# Varying a minibinder against a HEPN domain protein

The target is a HEPN domain-containing protein from Prolixibacteraceae.

Target sequence: MANWTKYMDEADSYAKAAVGSYKKEKLGSLVVYNVLSMAVENYLTALCVSTGELPEHSGITSMLRQVGKKMEIPEEFLVEARFLNRFMNFCSLEVLETLEPTREELSRMLDFTNALKEYCNAALVEEESV

Starting binder: SLMRYIQKAYEHAAMVILITGLLEYIEKYGDKEDEDVATLYTLLTGALPRNTKGLKEAIEAIKAQ

Computed backbone of the complex, before any changes:
Amino acid sequence: MANWTKYMDEADSYAKAAVGSYKKEKLGSLVVYNVLSMAVENYLTALCVSTGELPEHSGITSMLRQVGKKMEIPEEFLVEARFLNRFMNFCSLEVLETLEPTREELSRMLDFTNALKEYCNAALVEEESV
Amino acid sequence: SLMRYIQKAYEHAAMVILITGLLEYIEKYGDKEDEDVATLYTLLTGALPRNTKGLKEAIEAIKAQ
Repeated sequence: MANWTKYMDEADSYAKAAVGSYKKEKLGSLVVYNVLSMAVENYLTALCVSTGELPEHSGITSMLRQVGKKMEIPEEFLVEARFLNRFMNFCSLEVLETLEPTREELSRMLDFTNALKEYCNAALVEEESV
Repeated sequence: SLMRYIQKAYEHAAMVILITGLLEYIEKYGDKEDEDVATLYTLLTGALPRNTKGLKEAIEAIKAQ
């Protein structure tokens, strides 16, 4: 029984819902961003689980680095993960600012999510067939 | 370690807050007849109890330290 499969299935479902809602303009940009973040987290969780290690925590950059210790990860994934993290709600002690991604920025995040999906399919589905 | 359990508790709590907000948004404003919105709603209703359980377990682990 492949223990990463449920995370892949859930990631695919979040990604599909985000893409569909974005194209049909059914949900706002920040909502789509958060749903894409959930998809990415689930893809990375699937990769972590496939190496036999639970995610240490849910940070996208942290999980990507954790996976990178055991698997060869494209260098651009860290760049795209950092880009995606720029839109997290952070507050300083003085000011809370929420960055709302533009449609072009969301499109870049959608491209990253798809690239990660393709990587997971190649790495996990190909490994499963052995 | 105690700090790892505190971090896990924080992460689960953040997810509970986010998921609750998304569910409330969909309940008030979402087109639940749309298949993608309905799928998202179903996913979030499953994810909420998983994160609530994770938070509770992290708190119990903190107490056991």

Nothing here was measured in the lab; all structures and binding effects are computational predictions.

## Along the two helices

What does p.Ile26Leu do to the starting binder, our first template? Ile26, in helix 1, has no lasting contact with the target. Predicted binding is stronger, and this mutant becomes the template. Leu26 only grazes target Leu27, so contacts explain little, though leucine's greater preference for helices may help.

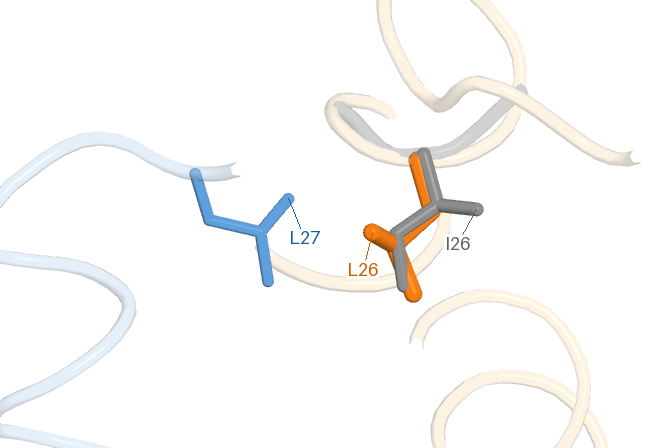
Binder p.Ile26Leu beside target Leu27, with the old side chain in gray, the new one in orange and the target residue in blue. Each close-up shows one of several predicted models, with close polar atoms joined by dashes; the text follows the consensus of the predictions, so the two can differ.

How about p.Ala38Ser, at a helix 2 position with no regular target partner? The mutation is predicted to be neutral, and the template stays. Serine finds no partner either, which probably explains the indifference.

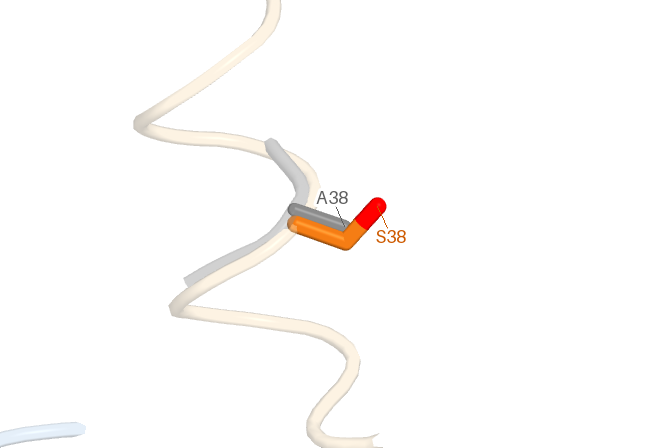
Binder p.Ala38Ser, with no target residue near enough to draw.

What happens with p.Glu11Met/p.Ala14Val? In helix 1, Glu11 hydrogen-bonds to the backbone of target Ser58, and Ala14 rests against target Phe90. The modelled interface deteriorates sharply. Met11 just brushes target Thr45, and Val14 has no stable contact. The binder gains packing against target Cys91 but loses its salt bridges to target Lys16. Methionine cannot replace the hydrogen bond, although either mutation could be responsible.

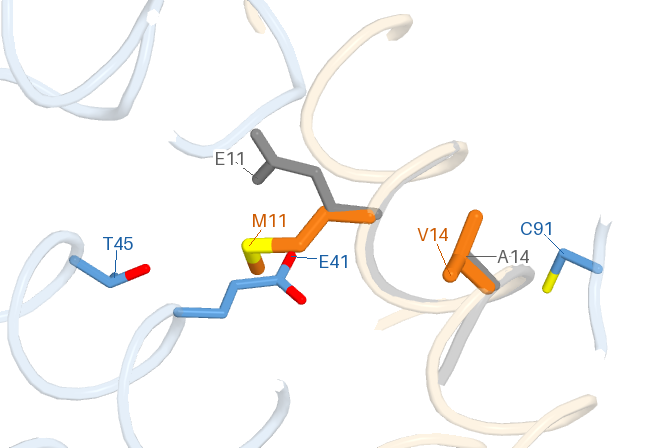
Binder p.Glu11Met/p.Ala14Val near target Glu41, Thr45 and Cys91, with the old binder overlaid on the new pose.

How does p.Leu18His/p.Val37Leu fare? Leu18 in helix 1 lies against target Asn34 and Met38, while Val37 in helix 2 meets target Leu27. Predicted binding is weaker. His18 instead contacts target Phe90 and hydrogen-bonds to its backbone, and Leu37 adds target Lys26. Binder Tyr10 gains contacts too, but Glu11 loses its hydrogen bond, suggesting a rearrangement that costs more than it returns.

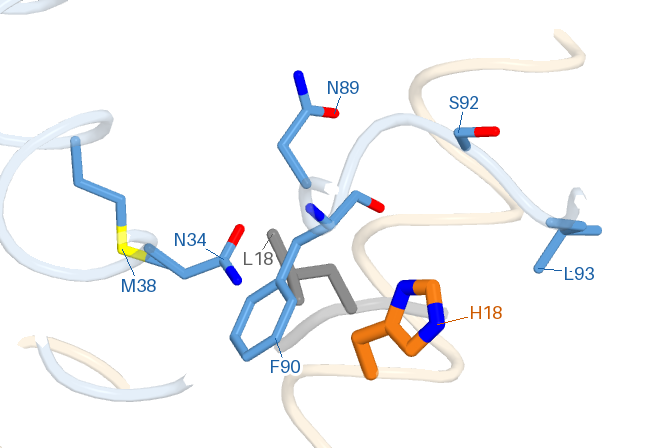
Binder p.Leu18His among target residues including Asn34, Met38 and Phe90.

What if p.Leu26Phe puts a ring where leucine grazes target Leu27? This is predicted to be highly deleterious. No reliable bound arrangement emerges, so there are no contacts to inspect. Phenylalanine may be too bulky for a site that accepts isoleucine and leucine.

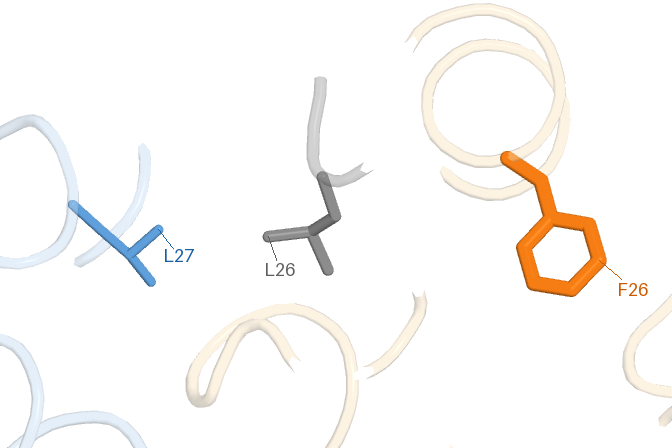
Binder p.Leu26Phe beside target Leu27, overlaid on the template's pose.

What comes of p.Leu18Tyr/p.Leu43Gln, one mutation in each helix? Leu18 touches target Asn34 and Met38, and Leu43 touches target Ser13 and Tyr14. Predicted binding is far weaker, and the binder cannot be placed with confidence. Enlarging one leucine and making the other polar may disrupt both patches, but their effects cannot be separated.

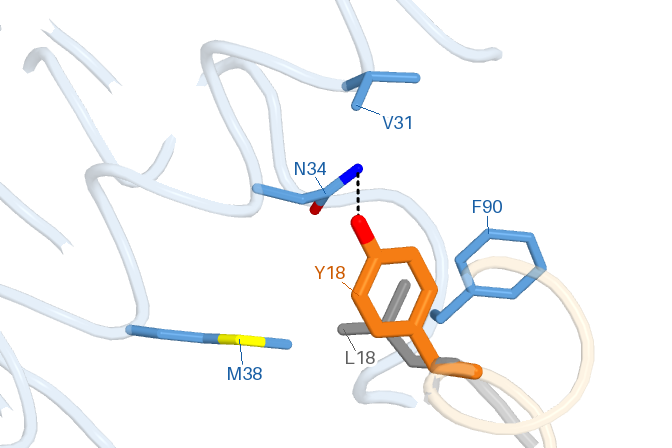
Binder p.Leu18Tyr with target Val31, Asn34, Met38 and Phe90.

What follows when p.Glu11Thr/p.Glu35Ile removes two negative charges? Glu11 bonds to the backbone of target Ser58, and Glu35 in helix 2 forms a salt bridge with target Lys16. The pair is predicted to be severely damaging, leaving the binding mode uncertain. Lost polar contacts could be the cause, as could two beta-branched side chains, which tend to suit helices less well.

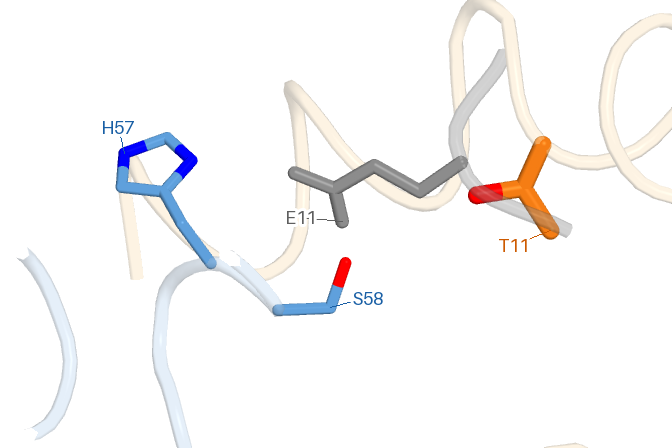
Binder p.Glu11Thr near target His57 and Ser58, overlaid on the template's pose.

And p.Leu40Ala, which trims a helix 2 side chain nestled against target Tyr14 and Val35? The modelled interface deteriorates greatly, and no convincing pose remains. Alanine probably leaves a gap where leucine covered hydrophobic surface.

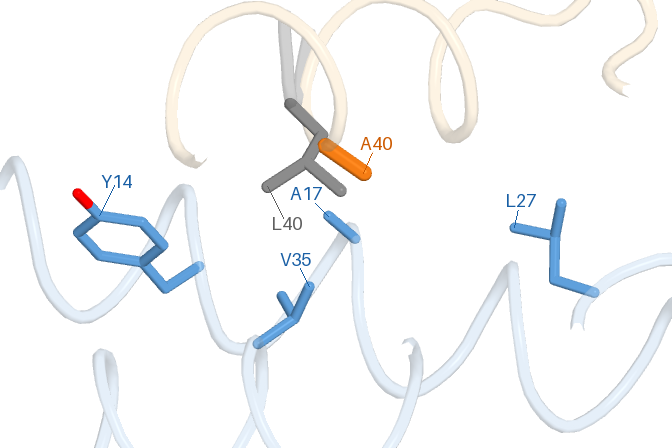
Binder p.Leu40Ala with target Tyr14, Ala17, Leu27 and Val35.

## Around target Ser58, Lys24 and Met38

What does p.Arg4Phe/p.Glu11Asp do in helix 1? Arg4 has no regular target contact, while Glu11 bonds to the backbone of target Ser58. The combination is predicted to be beneficial, and both mutations join the template. Phe4 stays unengaged, but Asp11 both hydrogen-bonds to Ser58 and packs against it. The shorter acid may fit more snugly, though neither mutation is tested alone. The salt bridges to target Lys16 disappear, suggesting they are dispensable.

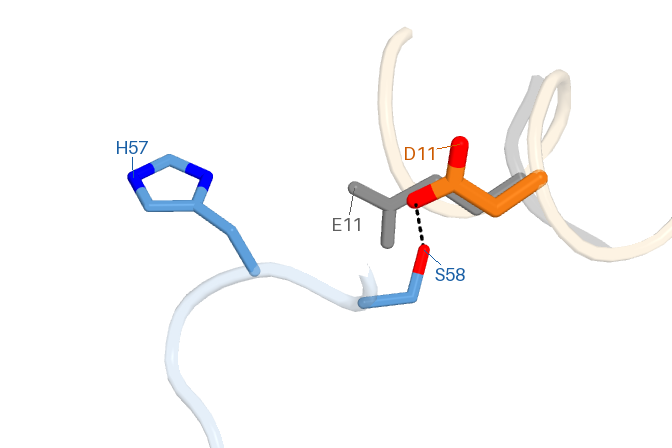
Binder p.Glu11Asp beside target His57 and Ser58.

How does this template respond to p.Tyr10Ile/p.Asp34Gln? Tyr10 in helix 1 lacks a steady partner, whereas Asp34 in the loop forms a salt bridge with target Lys24. Predicted binding is much weaker. Ile10 gains no contact, Gln34 scarcely reaches Lys24, and binder Asp31 loses its bridge to target Lys26. Lost charge pairing in the loop is a plausible cause, though Ile10 may contribute.

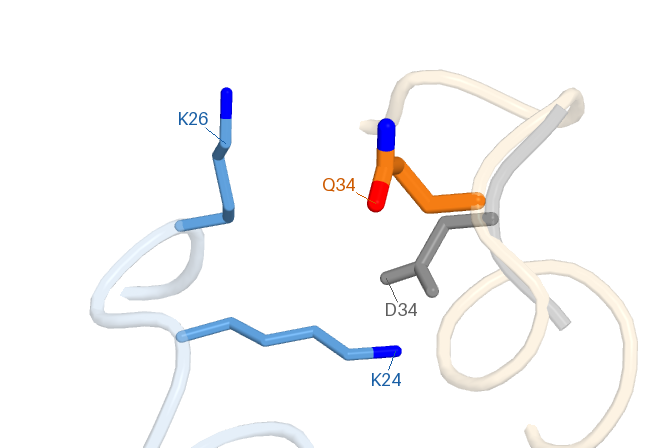
Binder p.Asp34Gln with target Lys24 and Lys26.

What about p.Met15Lys, which places a charge where helix 1 lightly touches target Met38? The modelled interface improves, and the mutation is carried forward. Lys15 forms a salt bridge with target Glu41, so the gain likely comes from exchanging a marginal contact for a complementary charge.

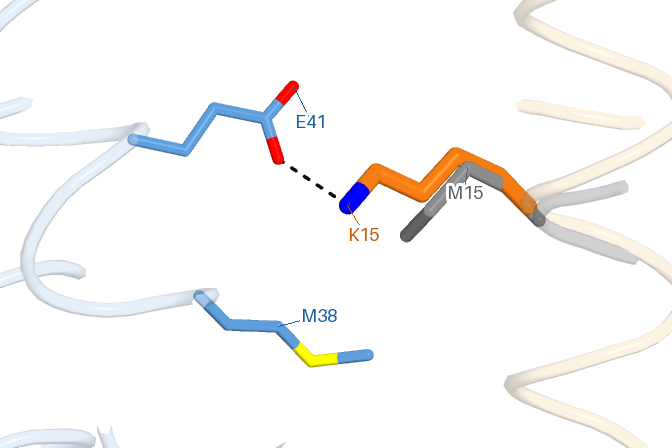
Binder p.Met15Lys with target Met38 and Glu41.

## The face of helix 1

Where does p.Ile17Tyr/p.Tyr25Asp lead? Ile17 makes no persistent contact, but Tyr25 hydrogen-bonds to the backbone of target Gly28 and leans on target Val31. The pair is predicted to be damaging. Tyr17 finds no partner, and Asp25 keeps only a faint contact with Val31. Binder Ile19 settles against target Met38, apparently too little compensation. Losing Tyr25's reach is a likely explanation, though it is not isolated here.

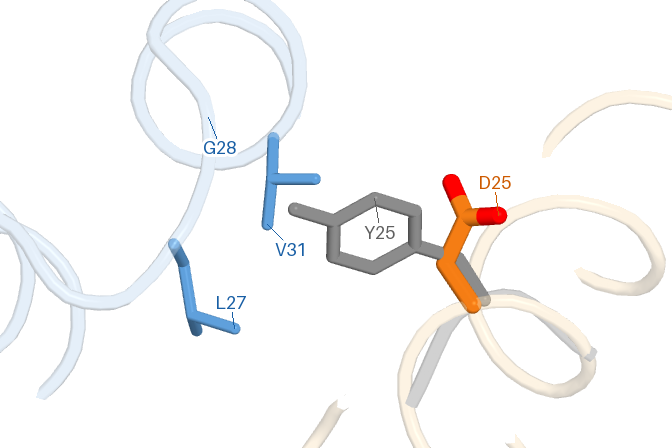
Binder p.Tyr25Asp with target Leu27, Gly28 and Val31.

What is the effect of p.Leu22Phe, enlarging a side chain that sits against target Val31 and Asn34? Predicted binding is far weaker. Phe22 contacts target Val31, Val35 and Met38, but binder Tyr25 loses its bond to target Gly28. The ring may nudge the helix out of position, so touching more residues need not mean a better fit.

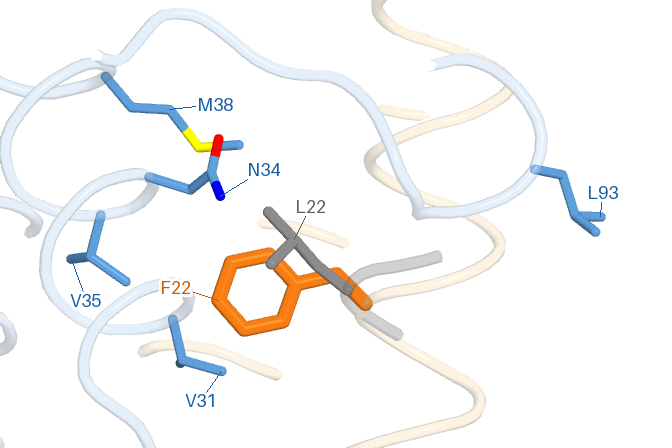
Binder p.Leu22Phe among target residues including Val31, Asn34, Val35 and Met38.

How does p.Ala14Arg play out, given that Ala14 has no stable contact in the current template? It is predicted to be strongly deleterious. Arg14 reaches target Phe90, but binder Asp11 loses its packing against target Ser58, and binder Arg50 its salt bridge to target Glu10. Making room for the long side chain may shift the whole binder.

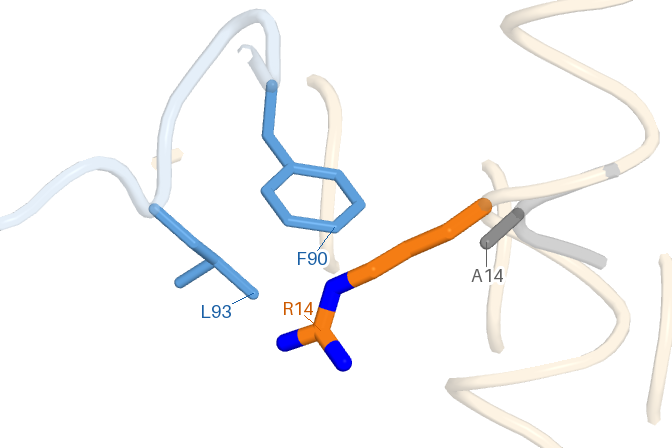
Binder p.Ala14Arg with target Phe90 and Leu93.

## The loop and the middle of helix 1

What if p.Gly30Lys adds a side chain where the loop skims target Leu27? The modelled interface deteriorates. Lys30 has no lasting partner, and Leu27 packs against binder Tyr25 and Tyr29 instead of Leu26 and Val37. Glycine may permit a loop shape that lysine disfavors.

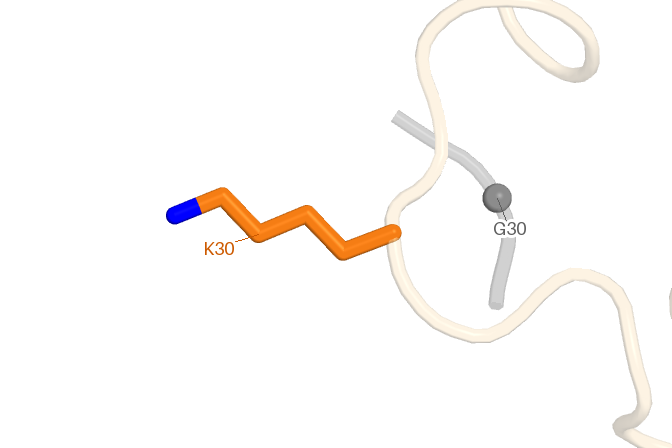
Binder p.Gly30Lys, with the old binder overlaid on the new pose and no target residue near enough to draw.

And p.Asp31Ala, at the loop residue that pairs with target Lys26? Predicted binding is much weaker, with no dependable pose. Alanine cannot form the salt bridge, which suggests that this charge helps anchor the loop.

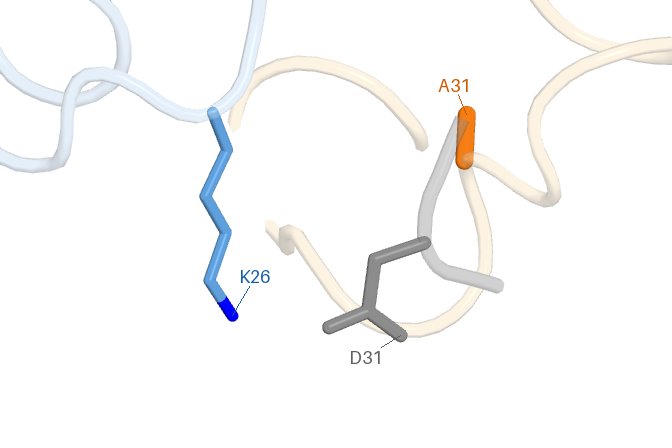
Binder p.Asp31Ala near target Lys26, overlaid on the template's pose.

What does p.Ile19Phe change, where helix 1 just brushes target Met38? The mutation is predicted to be tolerated without a clear gain, so the template keeps isoleucine. Phe19 and Lys15 both pack against Met38, but binder Leu44 loses that contact and Asp11 loses its hydrogen bond to target Ser58. Gains and losses appear to cancel.

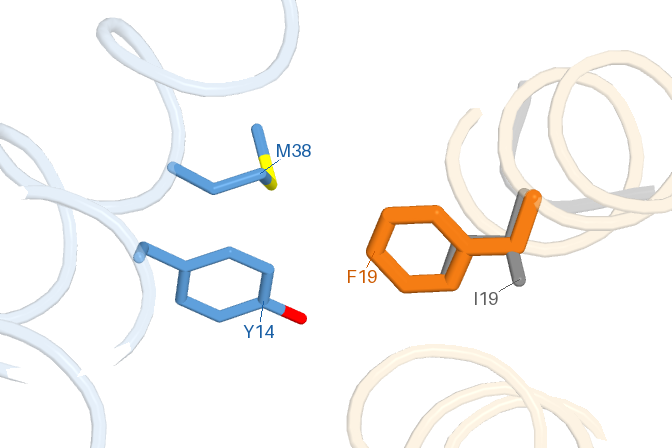
Binder p.Ile19Phe with target Tyr14 and Met38.

## The whole interface

The best design carries p.Arg4Phe/p.Glu11Asp/p.Met15Lys/p.Ile26Leu. Its interface is modelled with confidence, and its predicted binding is far stronger than the starting binder's.

Final binder: SLMFYIQKAYDHAAKVILITGLLEYLEKYGDKEDEDVATLYTLLTGALPRNTKGLKEAIEAIKAQ

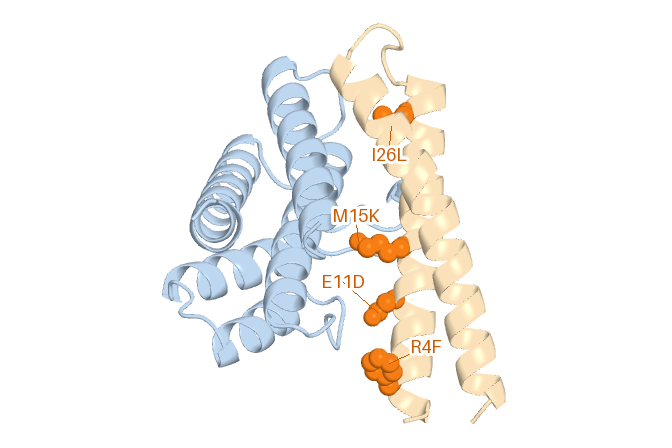
The final complex, with the target in pale blue, the binder in pale orange and side chains that differ from the start as orange spheres.

The predictions favor a leucine-rich binding face. On helix 1, Leu18, Leu22 and Leu26 cover target Leu27, Val31, Asn34 and Met38. On helix 2, Leu40, Leu43 and Leu44 cover target Ser13, Tyr14, Ala17, Val35 and Met38.

Around this face, they favor matched polar partners: binder Asp11 for target Ser58, Lys15 for target Glu41, Tyr25 for the backbone of target Gly28, and Arg50 for target Glu10. The binder's acidic Asp31, Asp34 and Asp36 complement target Lys24 and Lys26.

They argue against phenylalanine at binder positions 22 and 26, shrinking Leu40, removing the loop's negative charges, and putting long, basic side chains in place of Ala14 or Gly30.